Substitutions in a nanobody against a Megasphaera HEAT repeat protein

The target is a HEAT repeat protein from Megasphaera sp. UPII 135-E, possibly a single domain of it.

Target sequence: MLQLCFNKYNFSDVLSKMAIFSQKSETEIIKSFETLKSFLYNVDFDKLEDSVLSTIIQYSIGLSSHNEKDIRVQATRTIILLCKSKYKELALNQLSKMMDNEIYQIKIEIIYGVYELDFKDNTKKNYIIKKGLVDNHYLIRKAANETKEKININNDTI

Starting nanobody, numbered sequentially rather than by an antibody scheme: QVQLVESGGGSVQAGGSLRLSCAASGKTLNLRVMGWFRQAPGKEREGVAALNTKDGSTYYADSVKGRFTVSLDNAKNTVYLQMNSLKPEDTALYYCAARYISYLGSFWFLLYDYWGQGTQVTVSA

In silico complex, binder last:
Amino acid sequence: MLQLCFNKYNFSDVLSKMAIFSQKSETEIIKSFETLKSFLYNVDFDKLEDSVLSTIIQYSIGLSSHNEKDIRVQATRTIILLCKSKYKELALNQLSKMMDNEIYQIKIEIIYGVYELDFKDNTKKNYIIKKGLVDNHYLIRKAANETKEKININNDTI
Amino acid sequence: QVQLVESGGGSVQAGGSLRLSCAASGKTLNLRVMGWFRQAPGKEREGVAALNTKDGSTYYADSVKGRFTVSLDNAKNTVYLQMNSLKPEDTALYYCAARYISYLGSFWFLLYDYWGQGTQVTVSA
Repeated sequence: MLQLCFNKYNFSDVLSKMAIFSQKSETEIIKSFETLKSFLYNVDFDKLEDSVLSTIIQYSIGLSSHNEKDIRVQATRTIILLCKSKYKELALNQLSKMMDNEIYQIKIEIIYGVYELDFKDNTKKNYIIKKGLVDNHYLIRKAANETKEKININNDTI
Repeated sequence: QVQLVESGGGSVQAGGSLRLSCAASGKTLNLRVMGWFRQAPGKEREGVAALNTKDGSTYYADSVKGRFTVSLDNAKNTVYLQMNSLKPEDTALYYCAARYISYLGSFWFLLYDYWGQGTQVTVSA
């Protein structure tokens, strides 16, 4: 459903369904993110209308503060993917902020997710990984050290 | 939309073998990891094996190393779990799972985006 709604002539329908999803059950919100991720992983961001991408990142950032862990996980994964879009600075800033106040599972997702991203300027990516290196939680430090070692092997330095 | 469908479960005596299949359909091009999980009655779900679909690297739970092998048929978008030397402790509902994030570190059992409905494996003493 959401994939068809991202066509130009279905744009108003996409906005309506996203607004409804913010008020729906946890199961429906999670399903919306499953559909959204499948779409975003298979689309050329340069061909999407800015209003579609803006709506998706607003939706994801808004739900990244949800009380339910499983919803925050889905939002986080979508924000990571949106780092490949023109909204990368907004997405990276949100992920950096989440490194300060999230549970260890979500921080590990952020570390592994940003490691896979390659930017011309990796300063914010490396800053996020450095936050993991000094985290109070051993498992987050372990994840950050693993990605740091892989980055150093591939000619980047942290 | 991604769908994962497991098959190949059944009953076998201890020491026997089974091969599970997981067919992935829908928009699967960018799924980078396929994994197998299991859940016995009254226990938490645990990771069994994972495979990176791009470079073929594999990870296994310690309890199954040397007995289980995960493999991929790219042409069919199907991942397999070959289970040899089965023990009653391997009795569980086995799930296939998939994810977009490709990195397989110490936390290879996290980050899965899609799940199948499961196939039952029963191992008699």

All structures and binding changes described here are computed predictions, not measurements.

1. I101M leaves predicted binding essentially unchanged. Binder I101, in CDR3, rests against target E116, and methionine keeps that contact while also reaching target G113. The extra reach brings no evident benefit, so the starting design remains the baseline.

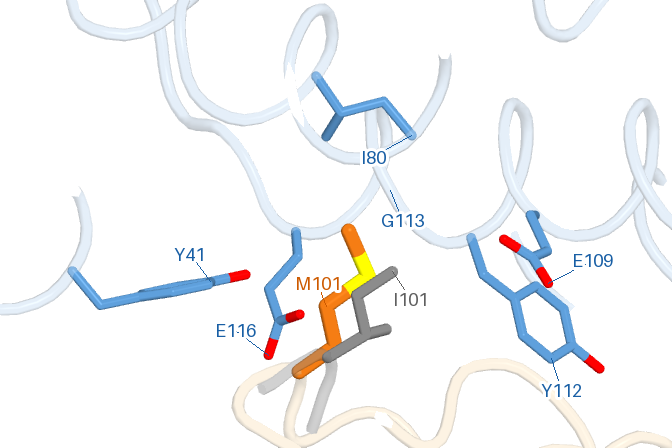
I101M, with the old side chain in gray, the new one in orange and target residues, including G113 and E116, in blue. These views use one predicted model apiece and draw its polar contacts as dashes; only those that persist from model to model count as bonds in the text.

2. Y100F/Y114L, both in CDR3, is expected to hurt and is not kept. Binder Y100 lies against target K37 and Y41, whereas phenylalanine retains only Y41. Binder Y114 touches target E34, but the shorter leucine finds no lasting partner. Either loss could be responsible.

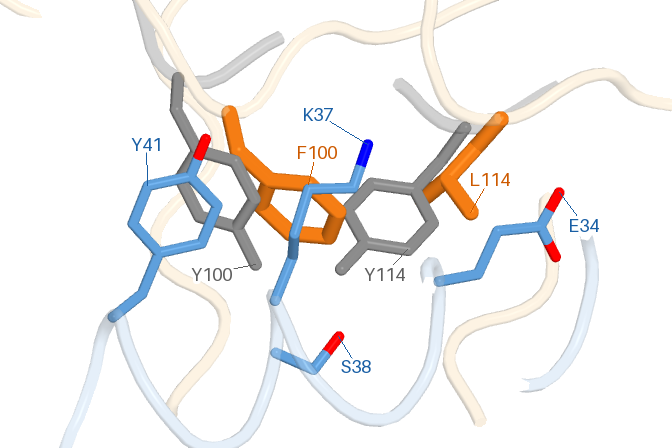
Y100F/Y114L beside target E34, K37, S38 and Y41.

3. L29F/Y103P is a better predicted binder and becomes the baseline. Binder position 29, in CDR1, only grazes target N42 with either side chain. In CDR3, Y103 contacts target Y112, Y115 and K150 and makes a backbone hydrogen bond to E116, while proline merely brushes target Y112. Meanwhile, binder I101 gains contact with target R77. Proline restricts the backbone and may favor a loop shape worth more than the lost contacts, though the two substitutions cannot be separated here.

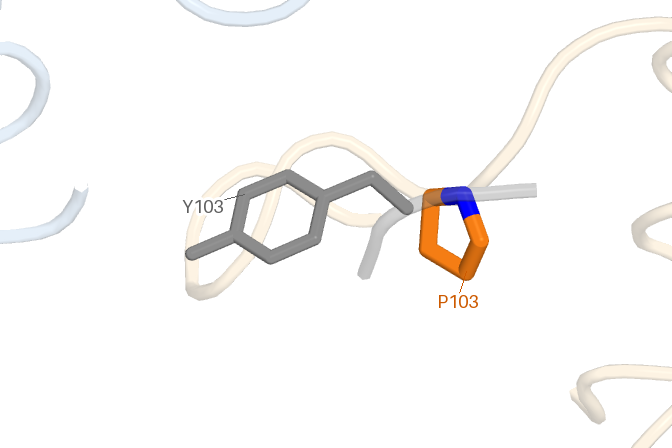
Y103P, with the old binder overlaid on the new pose and no target residue near enough to draw.

4. L104A/S106H sharply reduces predicted binding and is discarded. In the baseline's CDR3, L104 sits against target I108, E109 and Y112, and S106 hydrogen-bonds to target E146 through both backbone and side chain. The candidate cannot be placed reliably on the target. Alanine would remove hydrophobic surface, and histidine may be too bulky to reproduce serine's bonding.

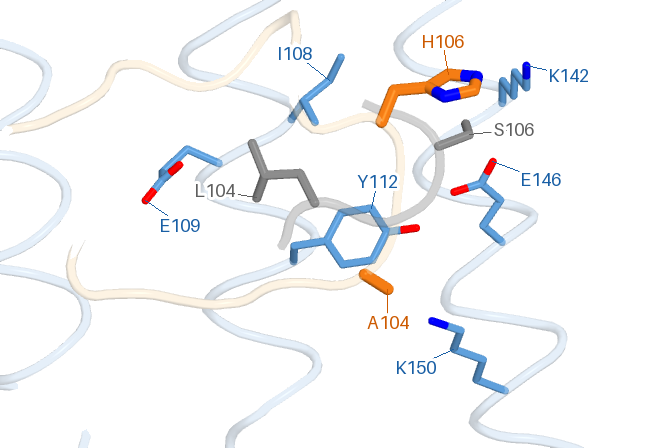
L104A/S106H overlaid on the earlier pose, near target I108, E109, Y112 and E146.

5. F107H is a much poorer predicted binder, so phenylalanine stays. This CDR3 residue nestles among target I108, L139, K142 and A143. Histidine keeps those neighbors and adds a hydrogen bond to the L139 backbone. Elsewhere, binder R32 gains a salt bridge to target E116, while binder L104 loses target I108 and binder Y114 loses its hydrogen bond to target E34. A polar ring probably suits this largely hydrophobic patch poorly, even when it touches the same residues.

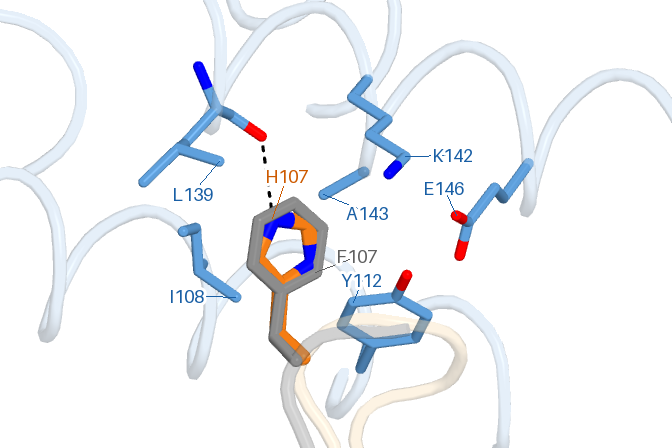
F107H among target I108, L139, K142 and A143.

6. I101M, now on the L29F/Y103P background, improves predicted binding and joins the baseline. Isoleucine here touches target R77, and the longer, flexible methionine extends to target I80 as well. Binder S102 also gains contact with target E116. This substitution is neutral in candidate 1, which suggests that its value depends on the loop pointing it toward a hydrophobic partner.

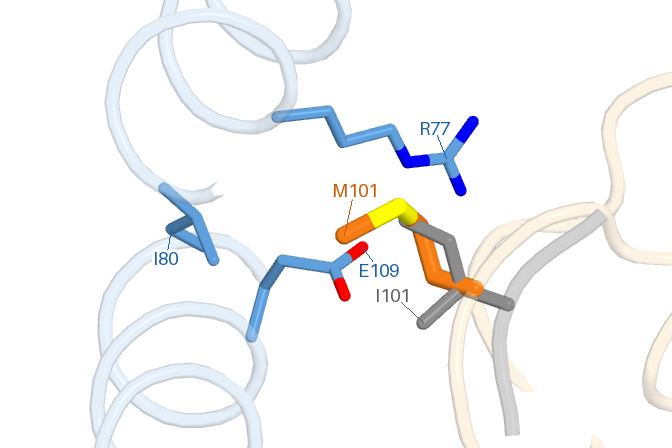
I101M next to target R77, I80 and E109.

7. R99I is expected to hurt badly and is dropped. Binder R99, in CDR3, forms a salt bridge with target E109 while sitting close to the positive charge of target R77. Isoleucine would remove both the attraction and the repulsion, and no dependable binding mode emerges. The salt bridge, or arginine's role in shaping the loop, seems to outweigh the nearby like charge.

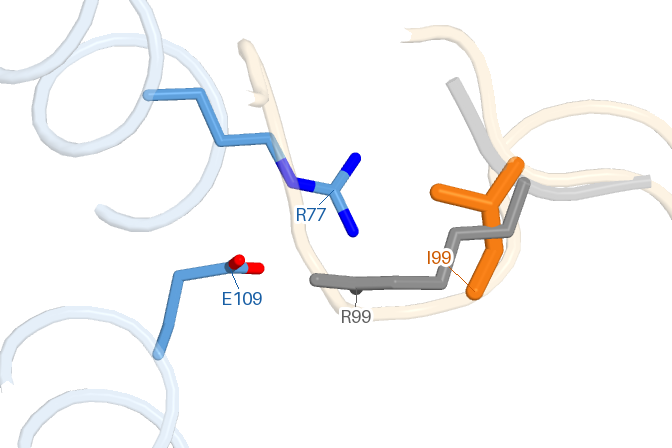
R99I superimposed on the earlier pose, with target R77 and E109.

8. With F107S/L111I, predicted binding falls steeply, and the baseline stands. Serine removes the binder ring that covers target I108, L139, K142 and A143. Binder L111, also in CDR3, contacts target V73, Q105 and E109, and its backbone hydrogen-bonds to R77. The candidate's placement is uncertain. Losing the ring is a plausible cause, but isoleucine's different branching could contribute.

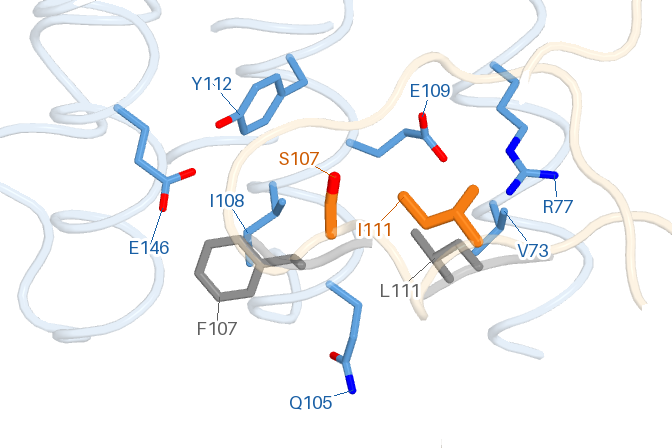
F107S/L111I laid over the earlier pose, with target V73, R77, Q105, I108 and E109.

9. F107W/D113S is a far poorer predicted binder and is set aside. Binder D113, in CDR3, forms salt bridges with target K37 and R77, which neutral serine cannot do. Tryptophan keeps position 107 aromatic but may be too large for the patch around target L139. With no trustworthy pose for the pair, neither explanation can be singled out.

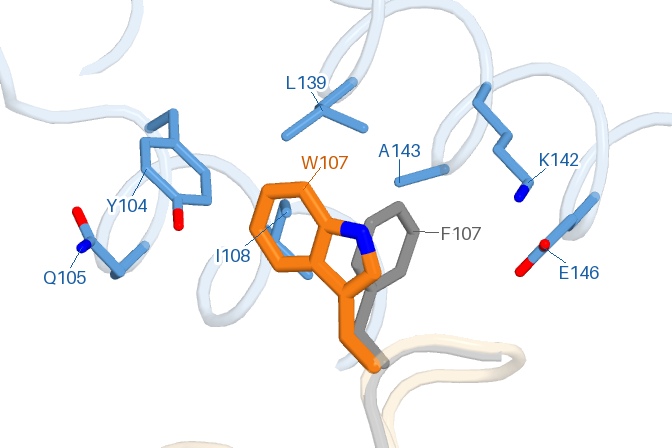
F107W placed on the earlier pose, among target Y104, I108, L139, K142 and A143.

10. F107G greatly reduces predicted binding and is not carried forward. Glycine leaves nothing to fill the space between target I108, L139, K142 and A143, and the nanobody no longer settles into a well-defined position. This single substitution supports an anchoring role for binder F107, although added backbone flexibility may also matter.

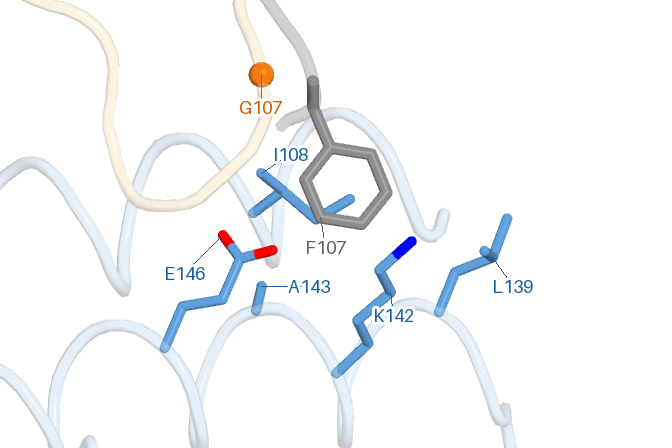
F107G overlaid on the earlier pose, facing target I108, L139, K142 and A143.

11. P103L is expected to hurt considerably, so proline is retained. Both residues make only glancing contact with target Y112, and the contacts do not explain the result. The likelier role of binder P103 is to hold CDR3 in a useful conformation.

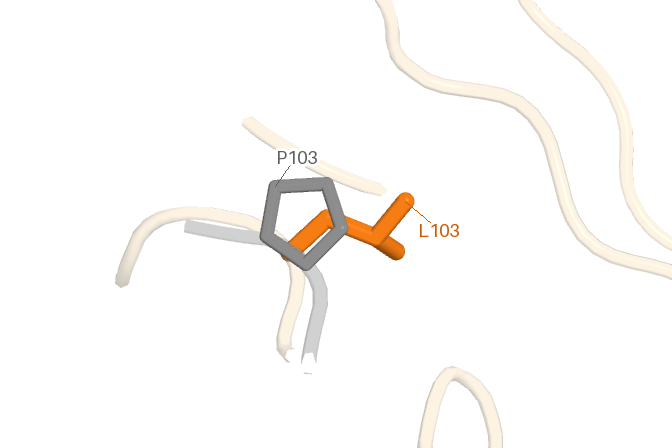
P103L, with no target residue close enough to be shown.

12. P103G/Y112F leaves predicted binding much reduced and is rejected. Glycine skims target Y112 and E116. The binder's own Y112, in CDR3, loses its faint contact with target R77 on becoming phenylalanine. Contacts shift along the loop: binder F107, L110 and D113 gain some, but binder S102 loses target E116, L104 loses target I108, and S106 loses its backbone bond to target E146. That fits a loop loosened by glycine, although Y112F may share the blame.

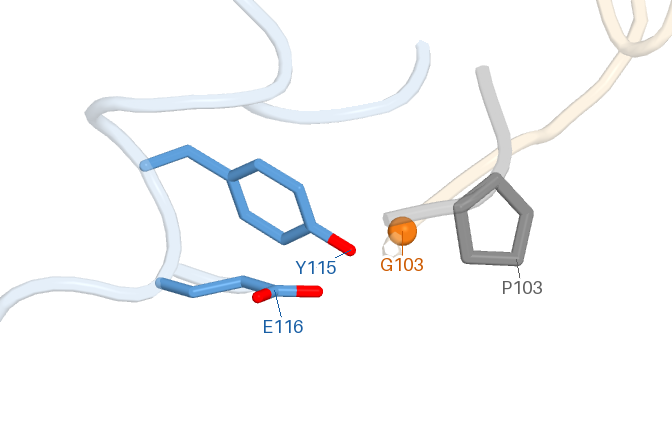
P103G near target Y115 and E116.

13. Y100F/S106R is a much poorer predicted binder, leaving the baseline as it is. Binder Y100, which lies against target K37, loses its hydroxyl, and the serine that bonds to target E146 becomes a long, charged residue. No reliable complex is predicted. Arginine could in principle pair with that glutamate, but both candidates that enlarge binder S106 fare badly. Space may be tight there, though each carries a second substitution.

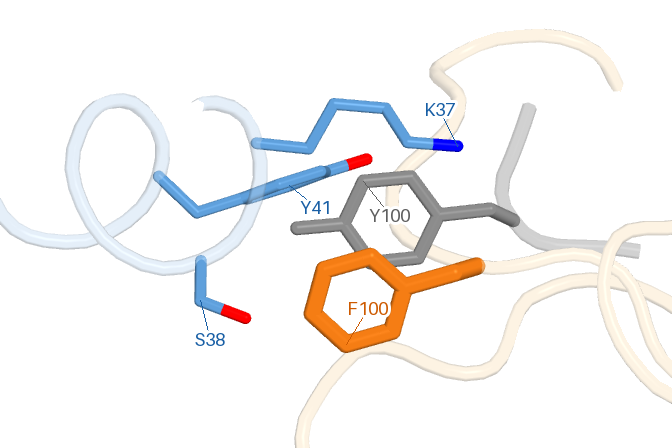
Y100F superimposed on the earlier pose, beside target K37, S38 and Y41.

14. N30V/Y100W is expected to help and becomes the baseline. In CDR1, valine lies against target Y41 just as asparagine does. Tryptophan keeps the contact with target K37, spreads onto R77 and L81, and hydrogen-bonds to Q74. Binder F29 gains a backbone bond to target Y41, and binder D113 trades its salt bridge with target K37 for a hydrogen bond to Q74. Binder L104 gains target E109, while L111 loses target V73. The broader ring is an attractive explanation, but valine's share is not isolated.

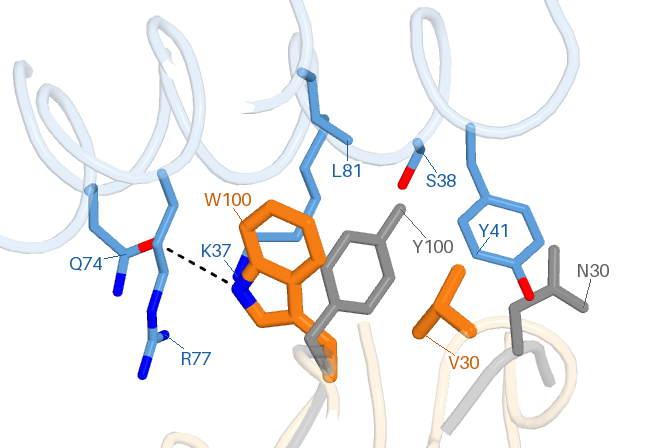
N30V/Y100W with target K37, Y41, Q74, R77 and L81.

15. D113E reduces predicted binding, so aspartate stays. Binder D113 hydrogen-bonds to target Q74 and pairs with R77. Glutamate keeps the R77 salt bridge and adds one to target K37, but gives up Q74. With the charge unchanged, the shorter side chain's geometry appears to matter more than an extra ion pair.

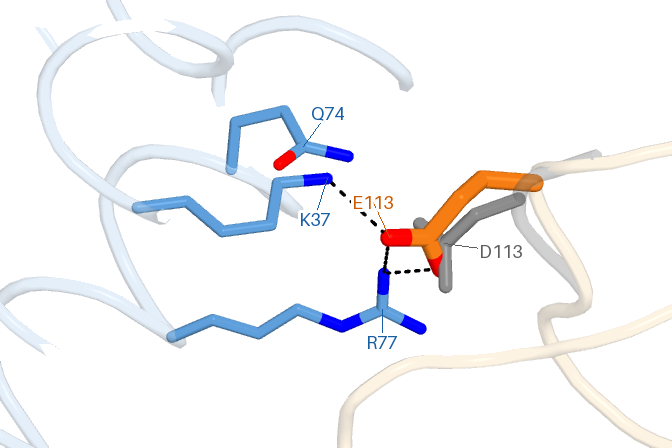
D113E beside target K37, Q74 and R77.

16. L111S is a poorer predicted binder and is not adopted. The binder's backbone bond to target R77 survives, but leucine's packing against target Q105 and E109 gives way to a hydrogen bond with E109. Polar residues have hydrocarbon stems too, and covering them is probably worth more here than a bond that must compete with water.

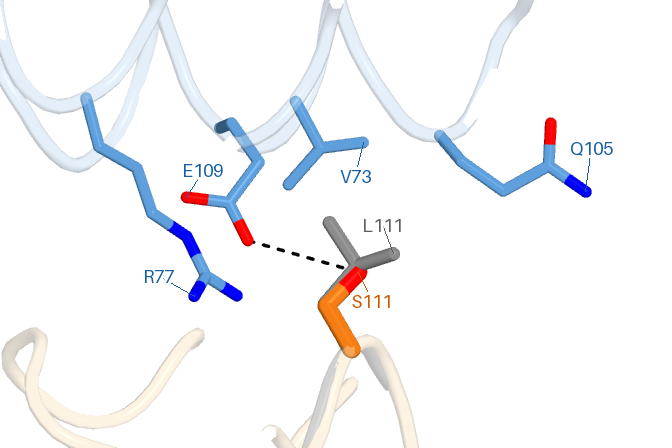
L111S near target V73, R77, Q105 and E109.

17. F107I/L111R is expected to hurt severely and is discarded. Isoleucine keeps target K142 and A143 and picks up target Y112, but leaves I108 and L139. Arginine forms a salt bridge with target D70 in place of leucine's contacts with R77, Q105 and E109. Binder W100 also loses target Q74 and R77. New contacts appear elsewhere, but they apparently cannot make up for the disturbed hydrophobic packing.

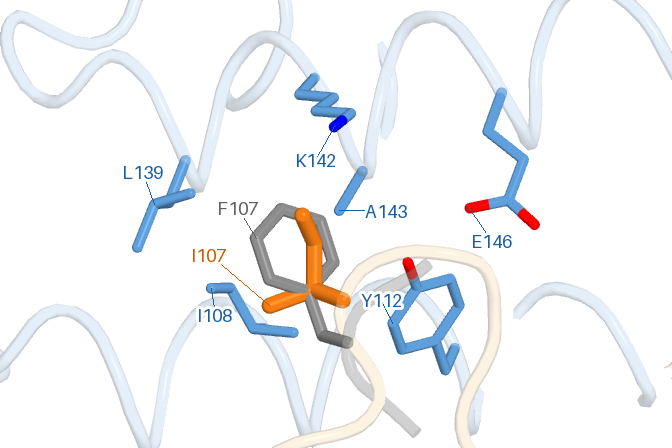
F107I among target I108, Y112, L139, K142 and A143.

18. F29S/D113E lowers predicted binding, and the baseline holds. Binder F29 rests against target Y41 and bonds to it through the backbone, whereas serine makes no persistent contact. Glutamate keeps the salt bridge to target R77 but loses Q74 and approaches the like-charged E109. Binder W100 loses target Q74 and R77, while binder R32 gains a salt bridge to target E116. Since D113E is unfavorable alone, the cost of F29S remains uncertain.

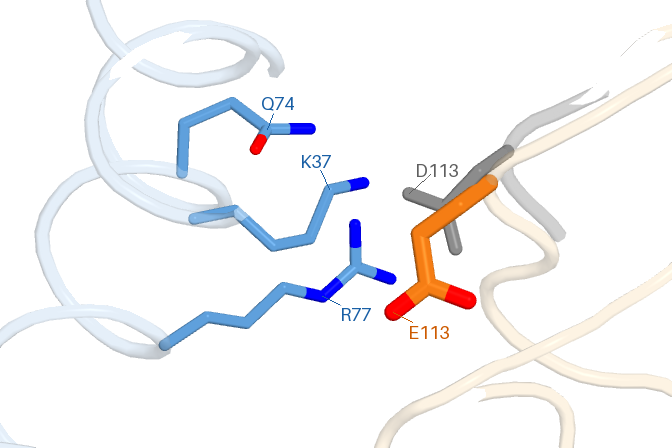
D113E with target K37, Q74 and R77.

The best design is candidate 14, which carries L29F/N30V/Y100W/I101M/Y103P. It is a far better predicted binder than the starting nanobody, and its interface is modelled with confidence.

Final sequence: QVQLVESGGGSVQAGGSLRLSCAASGKTFVLRVMGWFRQAPGKEREGVAALNTKDGSTYYADSVKGRFTVSLDNAKNTVYLQMNSLKPEDTALYYCAARWMSPLGSFWFLLYDYWGQGTQVTVSA

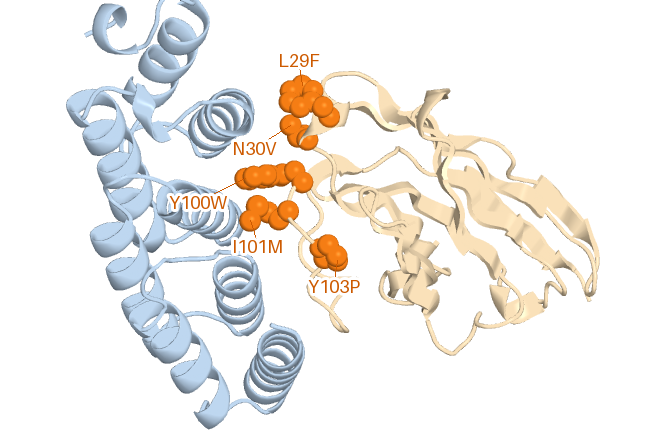
The whole final complex, with the target in pale blue, the binder in pale orange and side chains that differ from the start as orange spheres.

Against this target, the predictions favor an interface carried mainly by CDR3. Single substitutions give the clearest guidance. They support phenylalanine at binder 107 for the patch formed by target I108, L139, K142 and A143, and arginine at 99 opposite target E109. They also favor methionine at 101 reaching target I80, leucine at 111 over target Q105 and E109, and aspartate at 113 beside target Q74 and R77. Proline is preferred at 103, probably for loop shape.

Paired substitutions give more tentative support to tryptophan at binder 100 near target Q74 and L81, leucine at 104 against target I108, and a small serine at 106 bonding to target E146. The same caution applies to tyrosine at 114 by target E34, and to the hydrophobic CDR1 residues F29 and V30 against target Y41.

The predictions argue against shrinking binder F107 or making it polar, replacing P103, removing the charge of R99, or lengthening D113. Trading hydrophobic packing for a new hydrogen bond or salt bridge is also repeatedly expected to hurt.